The starting design is a 65-residue minibinder against the conjugal transfer protein TrbH from Gammaproteobacteria. It rests two helices on the target's β-strands and pairs a short strand of its own with one of them. All structures and binding outcomes here are computed, and none is measured.

Target sequence: MKTIIMGLLLLLSGCASYQPDEYGNYNDVILTPSESRVIASDVARFLRKTDSAKRIVNINHDNSAFATTLISTLRQMGIGVSVNNPDTYLNMHYRLTALNPTQFYMTASFNDGRHFSRIWAISNNQLIPLPSRTAFGGTYE

Starting binder sequence: PTKQQRFFADNDQIYFKYADKIFNVMLSDEEEDKKLTKKYLQQQKDDFDAFKKKFGISGEYEVDN

Predicted starting complex, target first:
Amino acid sequence: MKTIIMGLLLLLSGCASYQPDEYGNYNDVILTPSESRVIASDVARFLRKTDSAKRIVNINHDNSAFATTLISTLRQMGIGVSVNNPDTYLNMHYRLTALNPTQFYMTASFNDGRHFSRIWAISNNQLIPLPSRTAFGGTYE
Amino acid sequence: PTKQQRFFADNDQIYFKYADKIFNVMLSDEEEDKKLTKKYLQQQKDDFDAFKKKFGISGEYEVDN
Repeated sequence: MKTIIMGLLLLLSGCASYQPDEYGNYNDVILTPSESRVIASDVARFLRKTDSAKRIVNINHDNSAFATTLISTLRQMGIGVSVNNPDTYLNMHYRLTALNPTQFYMTASFNDGRHFSRIWAISNNQLIPLPSRTAFGGTYE
Repeated sequence: PTKQQRFFADNDQIYFKYADKIFNVMLSDEEEDKKLTKKYLQQQKDDFDAFKKKFGISGEYEVDN
């Protein structure tokens, strides 16, 4: 990789606005409780479709409304969730990144290399997902 | 940038390239707009498939109905 680092400087400026909290998560999107449940339900449905639904997921968090809603939603949908057991269970980190005033990017990353992504928009006081979502499990080193 | 950082930047660009196009037409009842939605989703899928080959990974691109 020998590309001039000008693009890196711009990405670092964007990446500098992306700074995980002390728990390894990121959220710069203000969501209502109802919106938080919609996002969390989407994450839970993804976890139910994968082998992750059979494993306890560890989420360290800051007790934010989103984090609390995510955990309760996962549990309501039958996913085991723990806190502060990163060496024992599958670790999940979430990222909610504003793209513009009405759109944001949601990702969930797992310590086994899995990653899933979806873009959401707020339109007419409704939270609308992009119909597409991607998931991958791979090893990067 | 690390290889991992570049991987996620490339993945993000697949979403950013088509997001506005899809959002602008996806809720319309007009048949032409429904065709555009399918076209943009297919283009996004093609870019994701190329991304998977570029990095040698497995993955799923799914579309809600």

The binder's first helix lies across the target from His115 and Phe136, past Tyr105 and Ile119, to Leu130. Its second helix meets target Ser132 and Thr134, while binder residues 60 to 64 form backbone hydrogen bonds with target Ala135, Arg133 and Pro131. Each design below mutates the current lead, meaning the best binder so far.

Our model estimates that Arg6 to Phe greatly diminishes binding. Arg6, in the binder's first helix, has no consistent contact with the target, and the mutant cannot be placed reliably, so the contacts do not explain the loss. The starting design remains the lead.

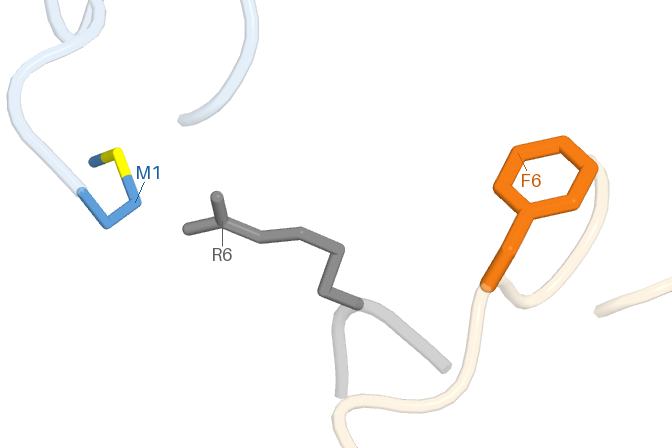
Arg6 to Phe, overlaid on the earlier pose near target Met1, with the old side chain gray, the new one orange and target residues blue. The close-ups each come from a single predicted structure, whose polar contacts are dashed; the discussion ignores those that don't recur across predictions.

For the Asp64 to His design, predicted binding deteriorates sharply. Asp64, just past the binder's strand, forms salt bridges with target Arg118 and Arg133 and a backbone hydrogen bond with target Pro131. With histidine, the model finds no dependable binding arrangement. A mostly neutral ring is probably a poor substitute for a negative charge beside these arginines, and Asp64 stays.

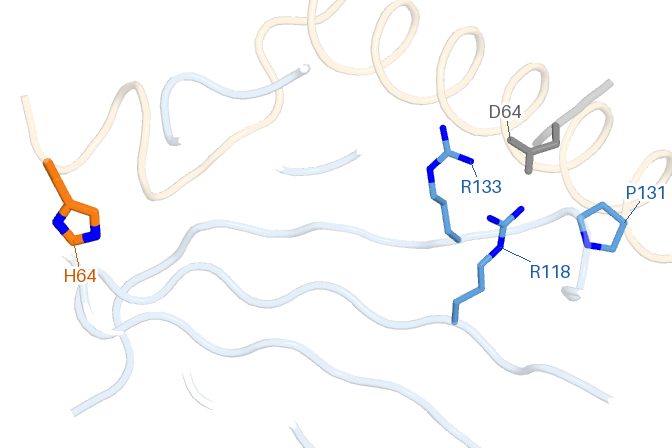
Asp64 to His, overlaid on the earlier pose, with target Arg118, Pro131 and Arg133.

Per the model, Ser58 to Glu probably does not alter affinity. Ser58, in the loop before the binder's strand, only grazes target Phe136 and Gly137. Glutamate gains a hydrogen bond to Gly137, but it runs between backbones and makes no use of the new charge. The mutation is not kept.

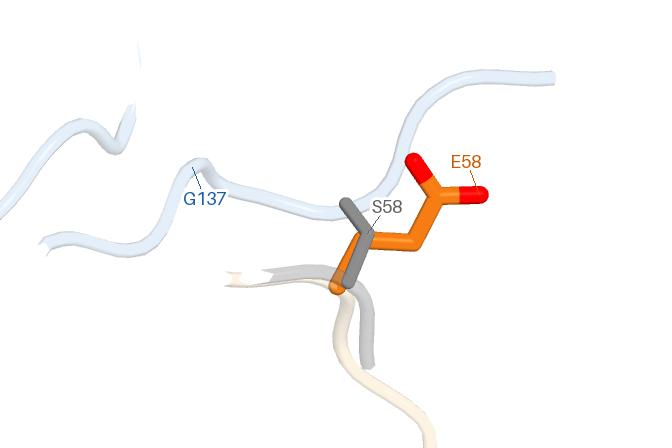
Ser58 to Glu beside target Gly137.

With Tyr15 to Met, the binder is predicted to be much tighter than the current lead. Tyr15, in the first helix, rests against target Tyr105, Ser117, Ile119 and Thr134 and hydrogen bonds to the serine and threonine. Methionine keeps only the packing with Tyr105 and Ile119, while binder Asn11 gains a hydrogen bond to target Thr134. A slimmer, flexible side chain may suit the nonpolar part of this site while leaving the polar part to Asn11. This design becomes the lead.

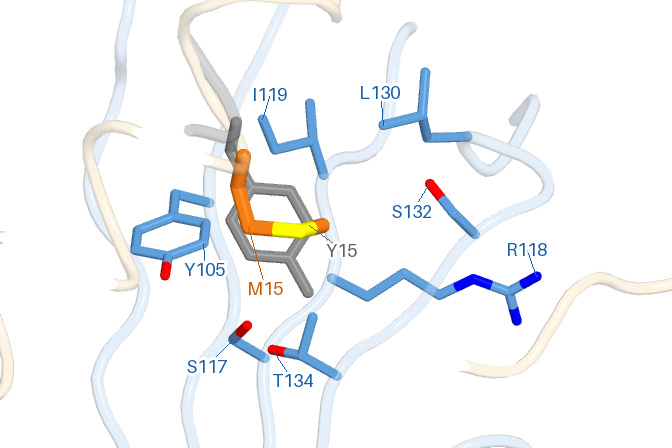
Tyr15 to Met among target Tyr105, Ser117, Ile119 and Thr134.

When the mutation is Ser58 to Asn, predicted binding holds. In the current lead, Ser58 has a backbone hydrogen bond with target Gly137 and lies against target Tyr140. Asparagine merely brushes target Phe136 and Gly137, which suggests that those loop contacts contribute little. Serine stays.

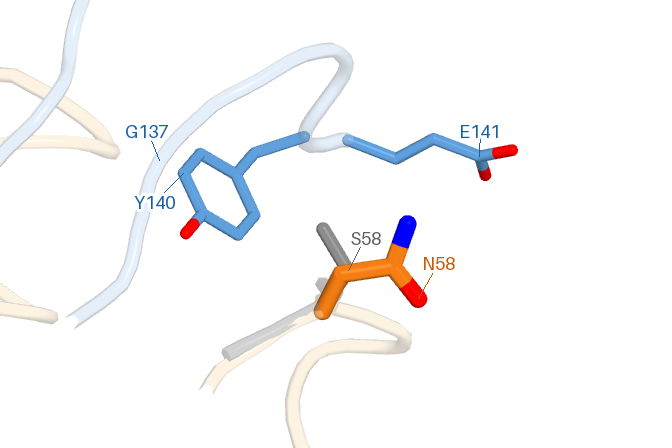
Ser58 to Asn near target Gly137, Tyr140 and Glu141.

Think of Gly59 to Phe as a downgrade to predicted binding. Gly59, in the binder's strand, hardly reaches the target. The new ring packs against target Thr134 and Phe136, but binder Phe48 loses its own contact with Phe136. Binder Asn11 and Met15 also lose target Ser117 and Tyr105, respectively, despite some gains elsewhere. The ring probably crowds an occupied surface, and glycine is retained.

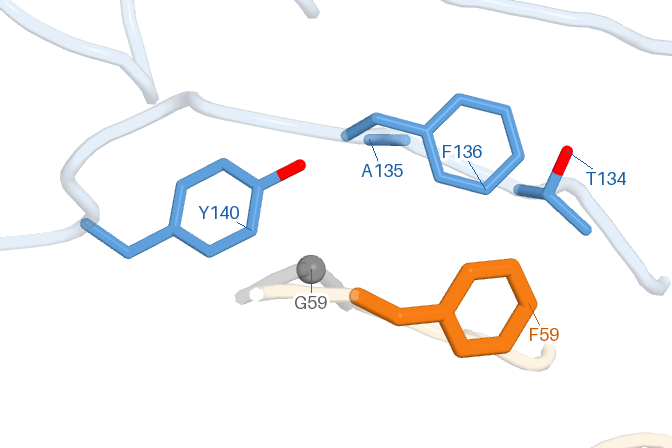
Gly59 to Phe with target Thr134, Ala135, Phe136 and Tyr140.

Our model estimates that Asn11 to Leu severely weakens binding. From the first helix, Asn11 hydrogen bonds to target Tyr105, Ser117 and Thr134 and touches target Phe136. Leucine is similar in size but keeps only the Phe136 contact, and binder Met15 slips off target Ile119. The likely cost is leaving a cluster of hydroxyl groups without a polar partner. The lead is unchanged.

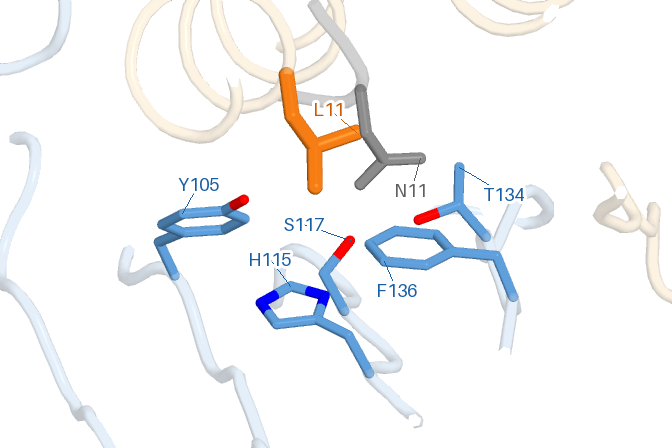
Asn11 to Leu among target Tyr105, Ser117, Thr134 and Phe136.

For the Tyr61 to His design, binding is expected to deteriorate. Either ring at this strand position sits against target Ser132, but with histidine, binder Phe8 loses target Phe136 and binder Ser58 loses its bond to target Gly137. The smaller ring may support the strand less well, although its direct contact offers no explanation. Tyr61 stays.

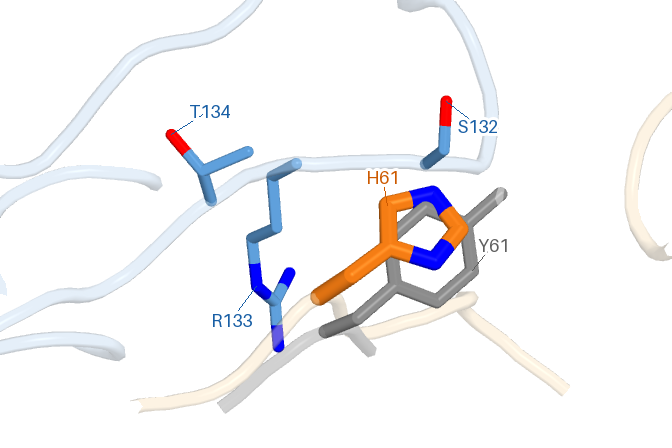
Tyr61 to His beside target Ser132, Arg133 and Thr134.

Per the model, Phe51 to Ile probably leaves affinity about the same. Phe51 reaches target Phe136 from the second helix, whereas the shorter isoleucine makes no lasting target contact. Binder Met15 picks up target Arg118, and binder Ser58 loses its bond to target Gly137. The aromatic contact appears dispensable, but the mutation is not carried forward.

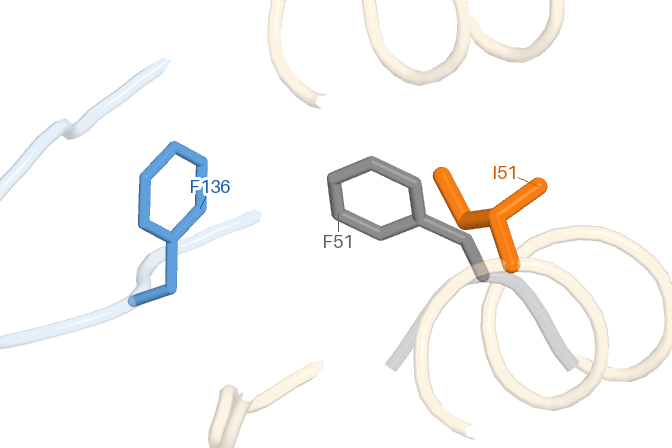
Phe51 to Ile near target Phe136.

With Asp64 to Ser, the binder is predicted to be looser than the current lead. Serine keeps the backbone bond to target Pro131 and hydrogen bonds to both that backbone and target Arg118, but the salt bridges to target Arg118 and Arg133 disappear. Neutral hydrogen bonds seem unable to make up for the charge, so aspartate remains.

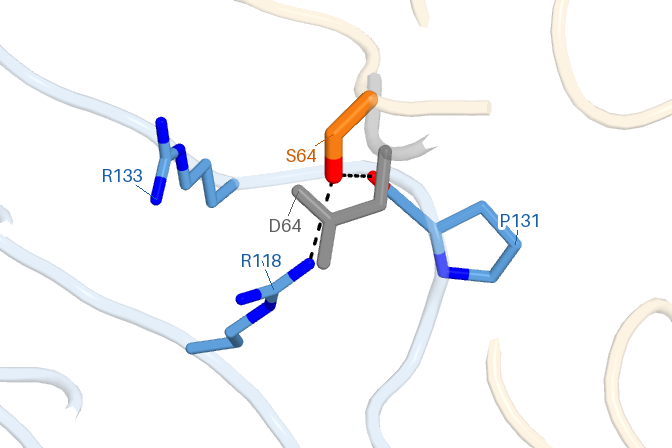
Asp64 to Ser with target Arg118, Pro131 and Arg133.

When the mutation is Phe51 to Met, predicted binding improves. Methionine packs against target Phe136 as phenylalanine does, and the bond from binder Ser58 to target Gly137 is lost. An unbranched, flexible chain may fit more comfortably than the ring while reaching farther than isoleucine, though the contacts alone do not account for the gain. This design, carrying Met15 and Met51, becomes the lead.

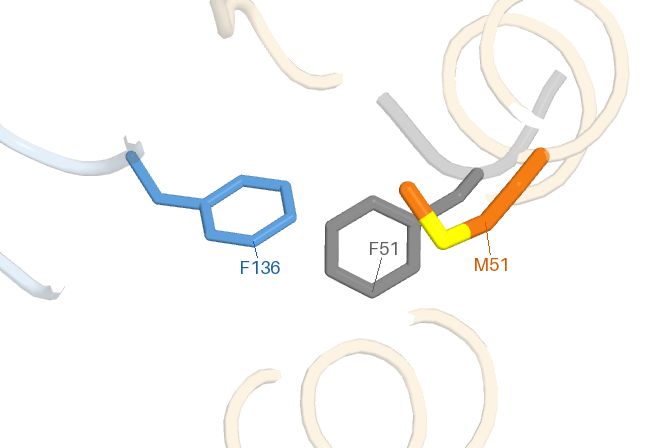
Phe51 to Met beside target Phe136.

Think of Glu60 to Lys as neutral for predicted binding. At this strand position, both residues form a backbone hydrogen bond with target Ala135 and lie against target Tyr140. Neither contact requires a particular charge, which probably explains why the reversal is tolerated. The lead keeps Glu60.

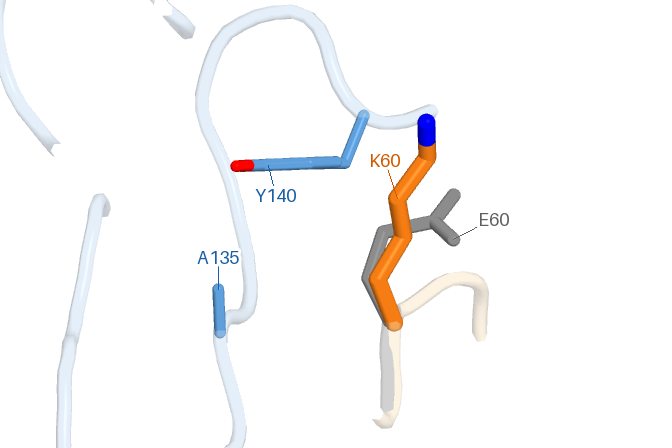
Glu60 to Lys with target Ala135 and Tyr140.

Our model estimates that Asp20 to His together with Glu62 to Arg diminishes binding. In the first helix, His20 loses the hydrogen bond that aspartate makes to target Gln103. In the strand, Arg62 keeps its backbone bond with target Arg133, but salt bridges to target Lys49 and Arg133 give way to closely spaced positive charges. Repulsion is a plausible cause, although this design cannot separate the two mutations. Neither is kept.

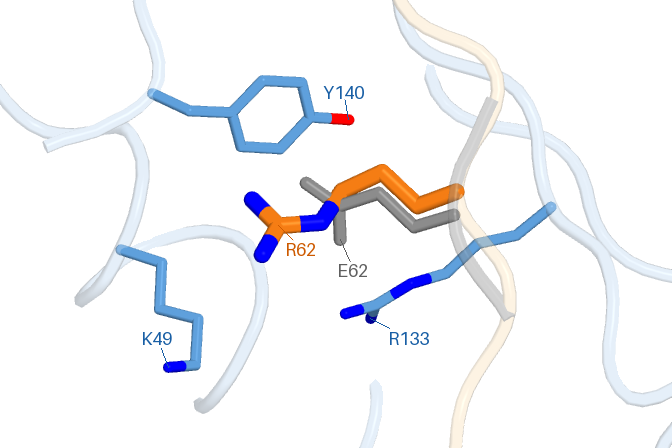
Glu62 to Arg near target Lys49, Arg133 and Tyr140.

For Asp64 to Ser, now made in the lead carrying Met51, predicted binding deteriorates greatly. The salt bridges vanish again, and this time the backbone bond moves from target Pro131 to Ser132. Binder Ala19 and Phe23 also lose target Ile119, while binder Met26 and Leu27 gain contacts. This wider shift may explain why the same mutation costs more here. Asp64 stays.

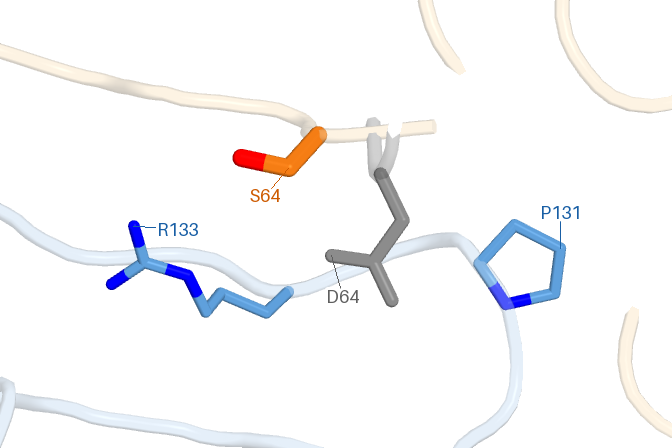
Asp64 to Ser, with the old binder overlaid on the new pose, beside target Pro131 and Arg133.

Per the model, Phe7 to Ile combined with Phe8 to Glu probably boosts affinity. Both first-helix positions still touch target Phe136, and Glu8 adds a hydrogen bond to target His115 while preserving the packing there. Binder Gln4 gains contact with target Gly113 and binder Phe23 with target Ser123, while binder Asp20 and Phe23 let go of target Gln103. A polar partner may suit the histidine, or the helix may settle better overall, but neither mutation can be credited alone. Both enter the lead.

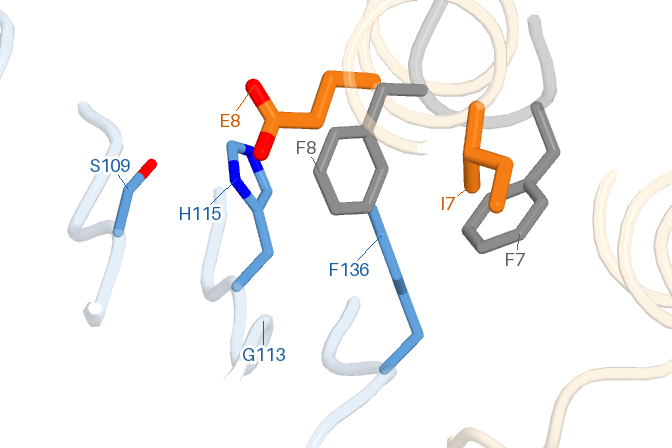
Phe7 to Ile and Phe8 to Glu with target Ser109, Gly113, His115 and Phe136.

With Asn11 to Tyr, the binder is predicted to be much looser than the current lead. Tyrosine still hydrogen bonds to target Ser117 and Thr134 and adds packing, but the bond to target Tyr105 is gone, and binder Met15 loses target Tyr105 and Arg118. Taken with the leucine design, this suggests that the site needs a side chain both small and polar. Asn11 remains.

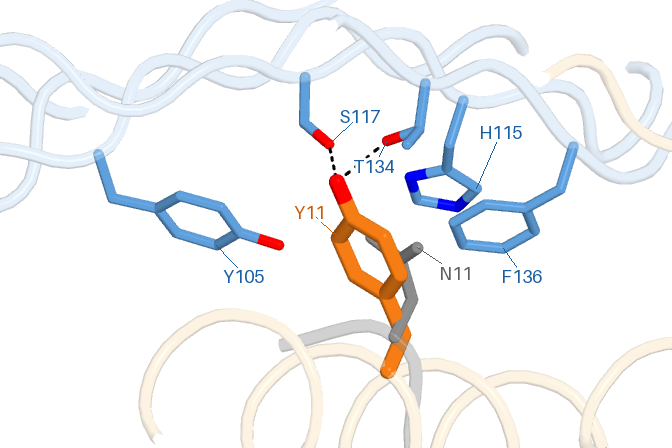
Asn11 to Tyr among target Tyr105, Ser117, Thr134 and Phe136.

When the mutation is Glu60 to Pro, predicted binding worsens. Proline retains a backbone bond with target Ala135 and packs against it and target Tyr140, but loses glutamate's hydrogen bond to the tyrosine. Since lysine is tolerated without that bond, the likelier problem is proline's constrained backbone and missing amide hydrogen, both awkward in a strand. The lead is unchanged.

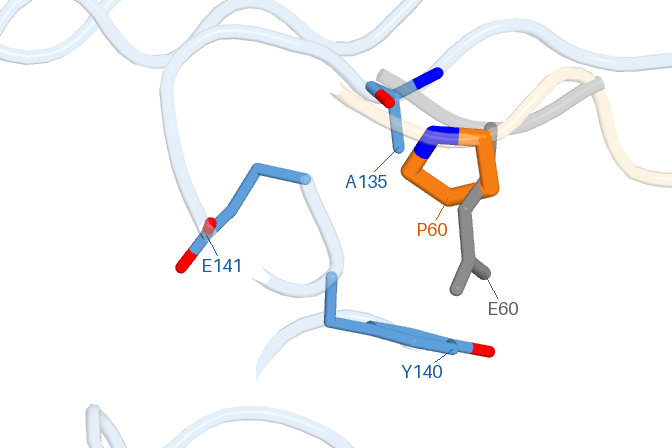
Glu60 to Pro beside target Ala135, Tyr140 and Glu141.

Think of Ser58 to Lys plus Glu60 to Thr as a neutral pair for predicted binding. The hydrogen bonds to target Glu141 and Tyr140 disappear, and packing against that tyrosine passes from binder position 60 to Lys58. The backbone bonds to target Gly137 and Ala135 survive, so these side chains seem to matter little. Neither mutation is carried forward.

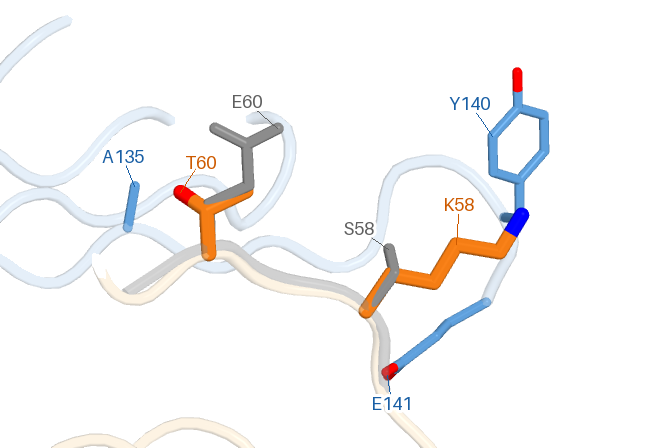
Ser58 to Lys and Glu60 to Thr with target Ala135, Tyr140 and Glu141.

Our model estimates that Gln4 to Arg leaves binding essentially unchanged. Near the start of the first helix, both residues touch target Gly113 and hydrogen bond to its backbone. Arginine adds a bond to the backbone of target Arg114 and a salt bridge with target Glu141, but binder Glu8 loses its bond to target His115. The gains and losses may cancel, and Gln4 stays.

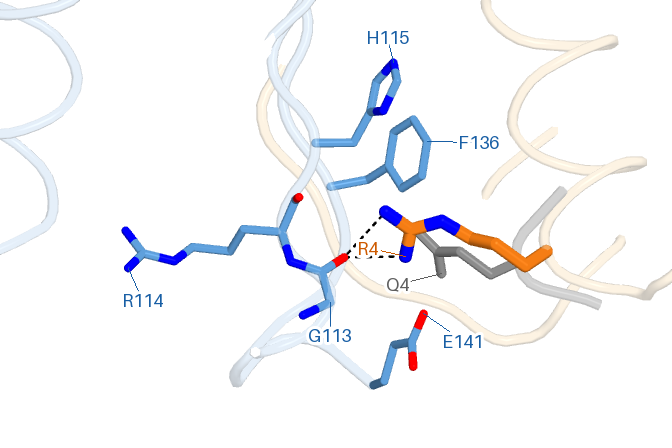
Gln4 to Arg near target Gly113, Arg114, His115 and Glu141.

The best design overall carries Phe7 to Ile, Phe8 to Glu, Tyr15 to Met and Phe51 to Met. It is predicted to bind far better than the starting design, and its interface is modelled with confidence.

Final binder sequence: PTKQQRIEADNDQIMFKYADKIFNVMLSDEEEDKKLTKKYLQQQKDDFDAMKKKFGISGEYEVDN

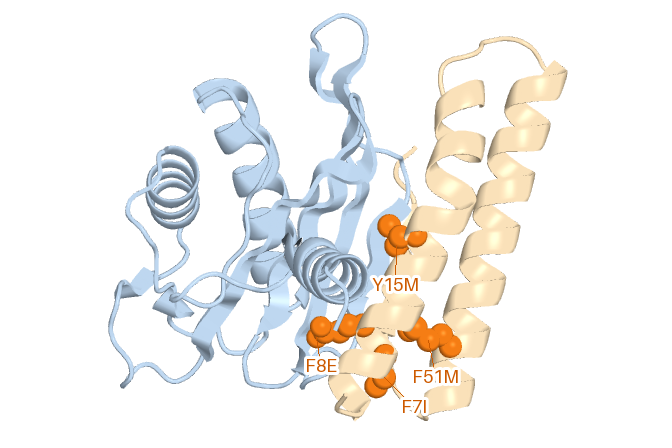
The whole final complex, with the target pale blue, the binder pale orange and the side chains that differ from the start as orange spheres.

For this target, the predictions favor a small polar side chain at binder position 11, where asparagine bonds to target Tyr105, Ser117 and Thr134, next to a flexible nonpolar one at position 15, where methionine covers target Tyr105 and Ile119. They also favor negative charge toward the target's basic patch: aspartate at binder position 64 facing Arg118 and Arg133 and, less certainly, glutamate at 62 facing Lys49 and Arg133.

The favored design surrounds target Phe136 with binder Ile7, Phe48 and Ile57, and covers target Leu130 and Pro131 with nonpolar residues including binder Ile22 and Met26. Ile7 and Glu8 are supported only as a pair. Methionine is preferred at binder position 51, although it shows no steady target contact in the final complex.

The predictions also favor keeping the binder's strand paired with the target, with Gly59 and Tyr61 in place, while binder positions 4, 58 and 60 accept other polar or charged residues. They weigh against a bulky or nonpolar residue at 11, a large ring at 59, proline at 60 and any loss of the charge at 64, even where the replacement adds contacts of its own.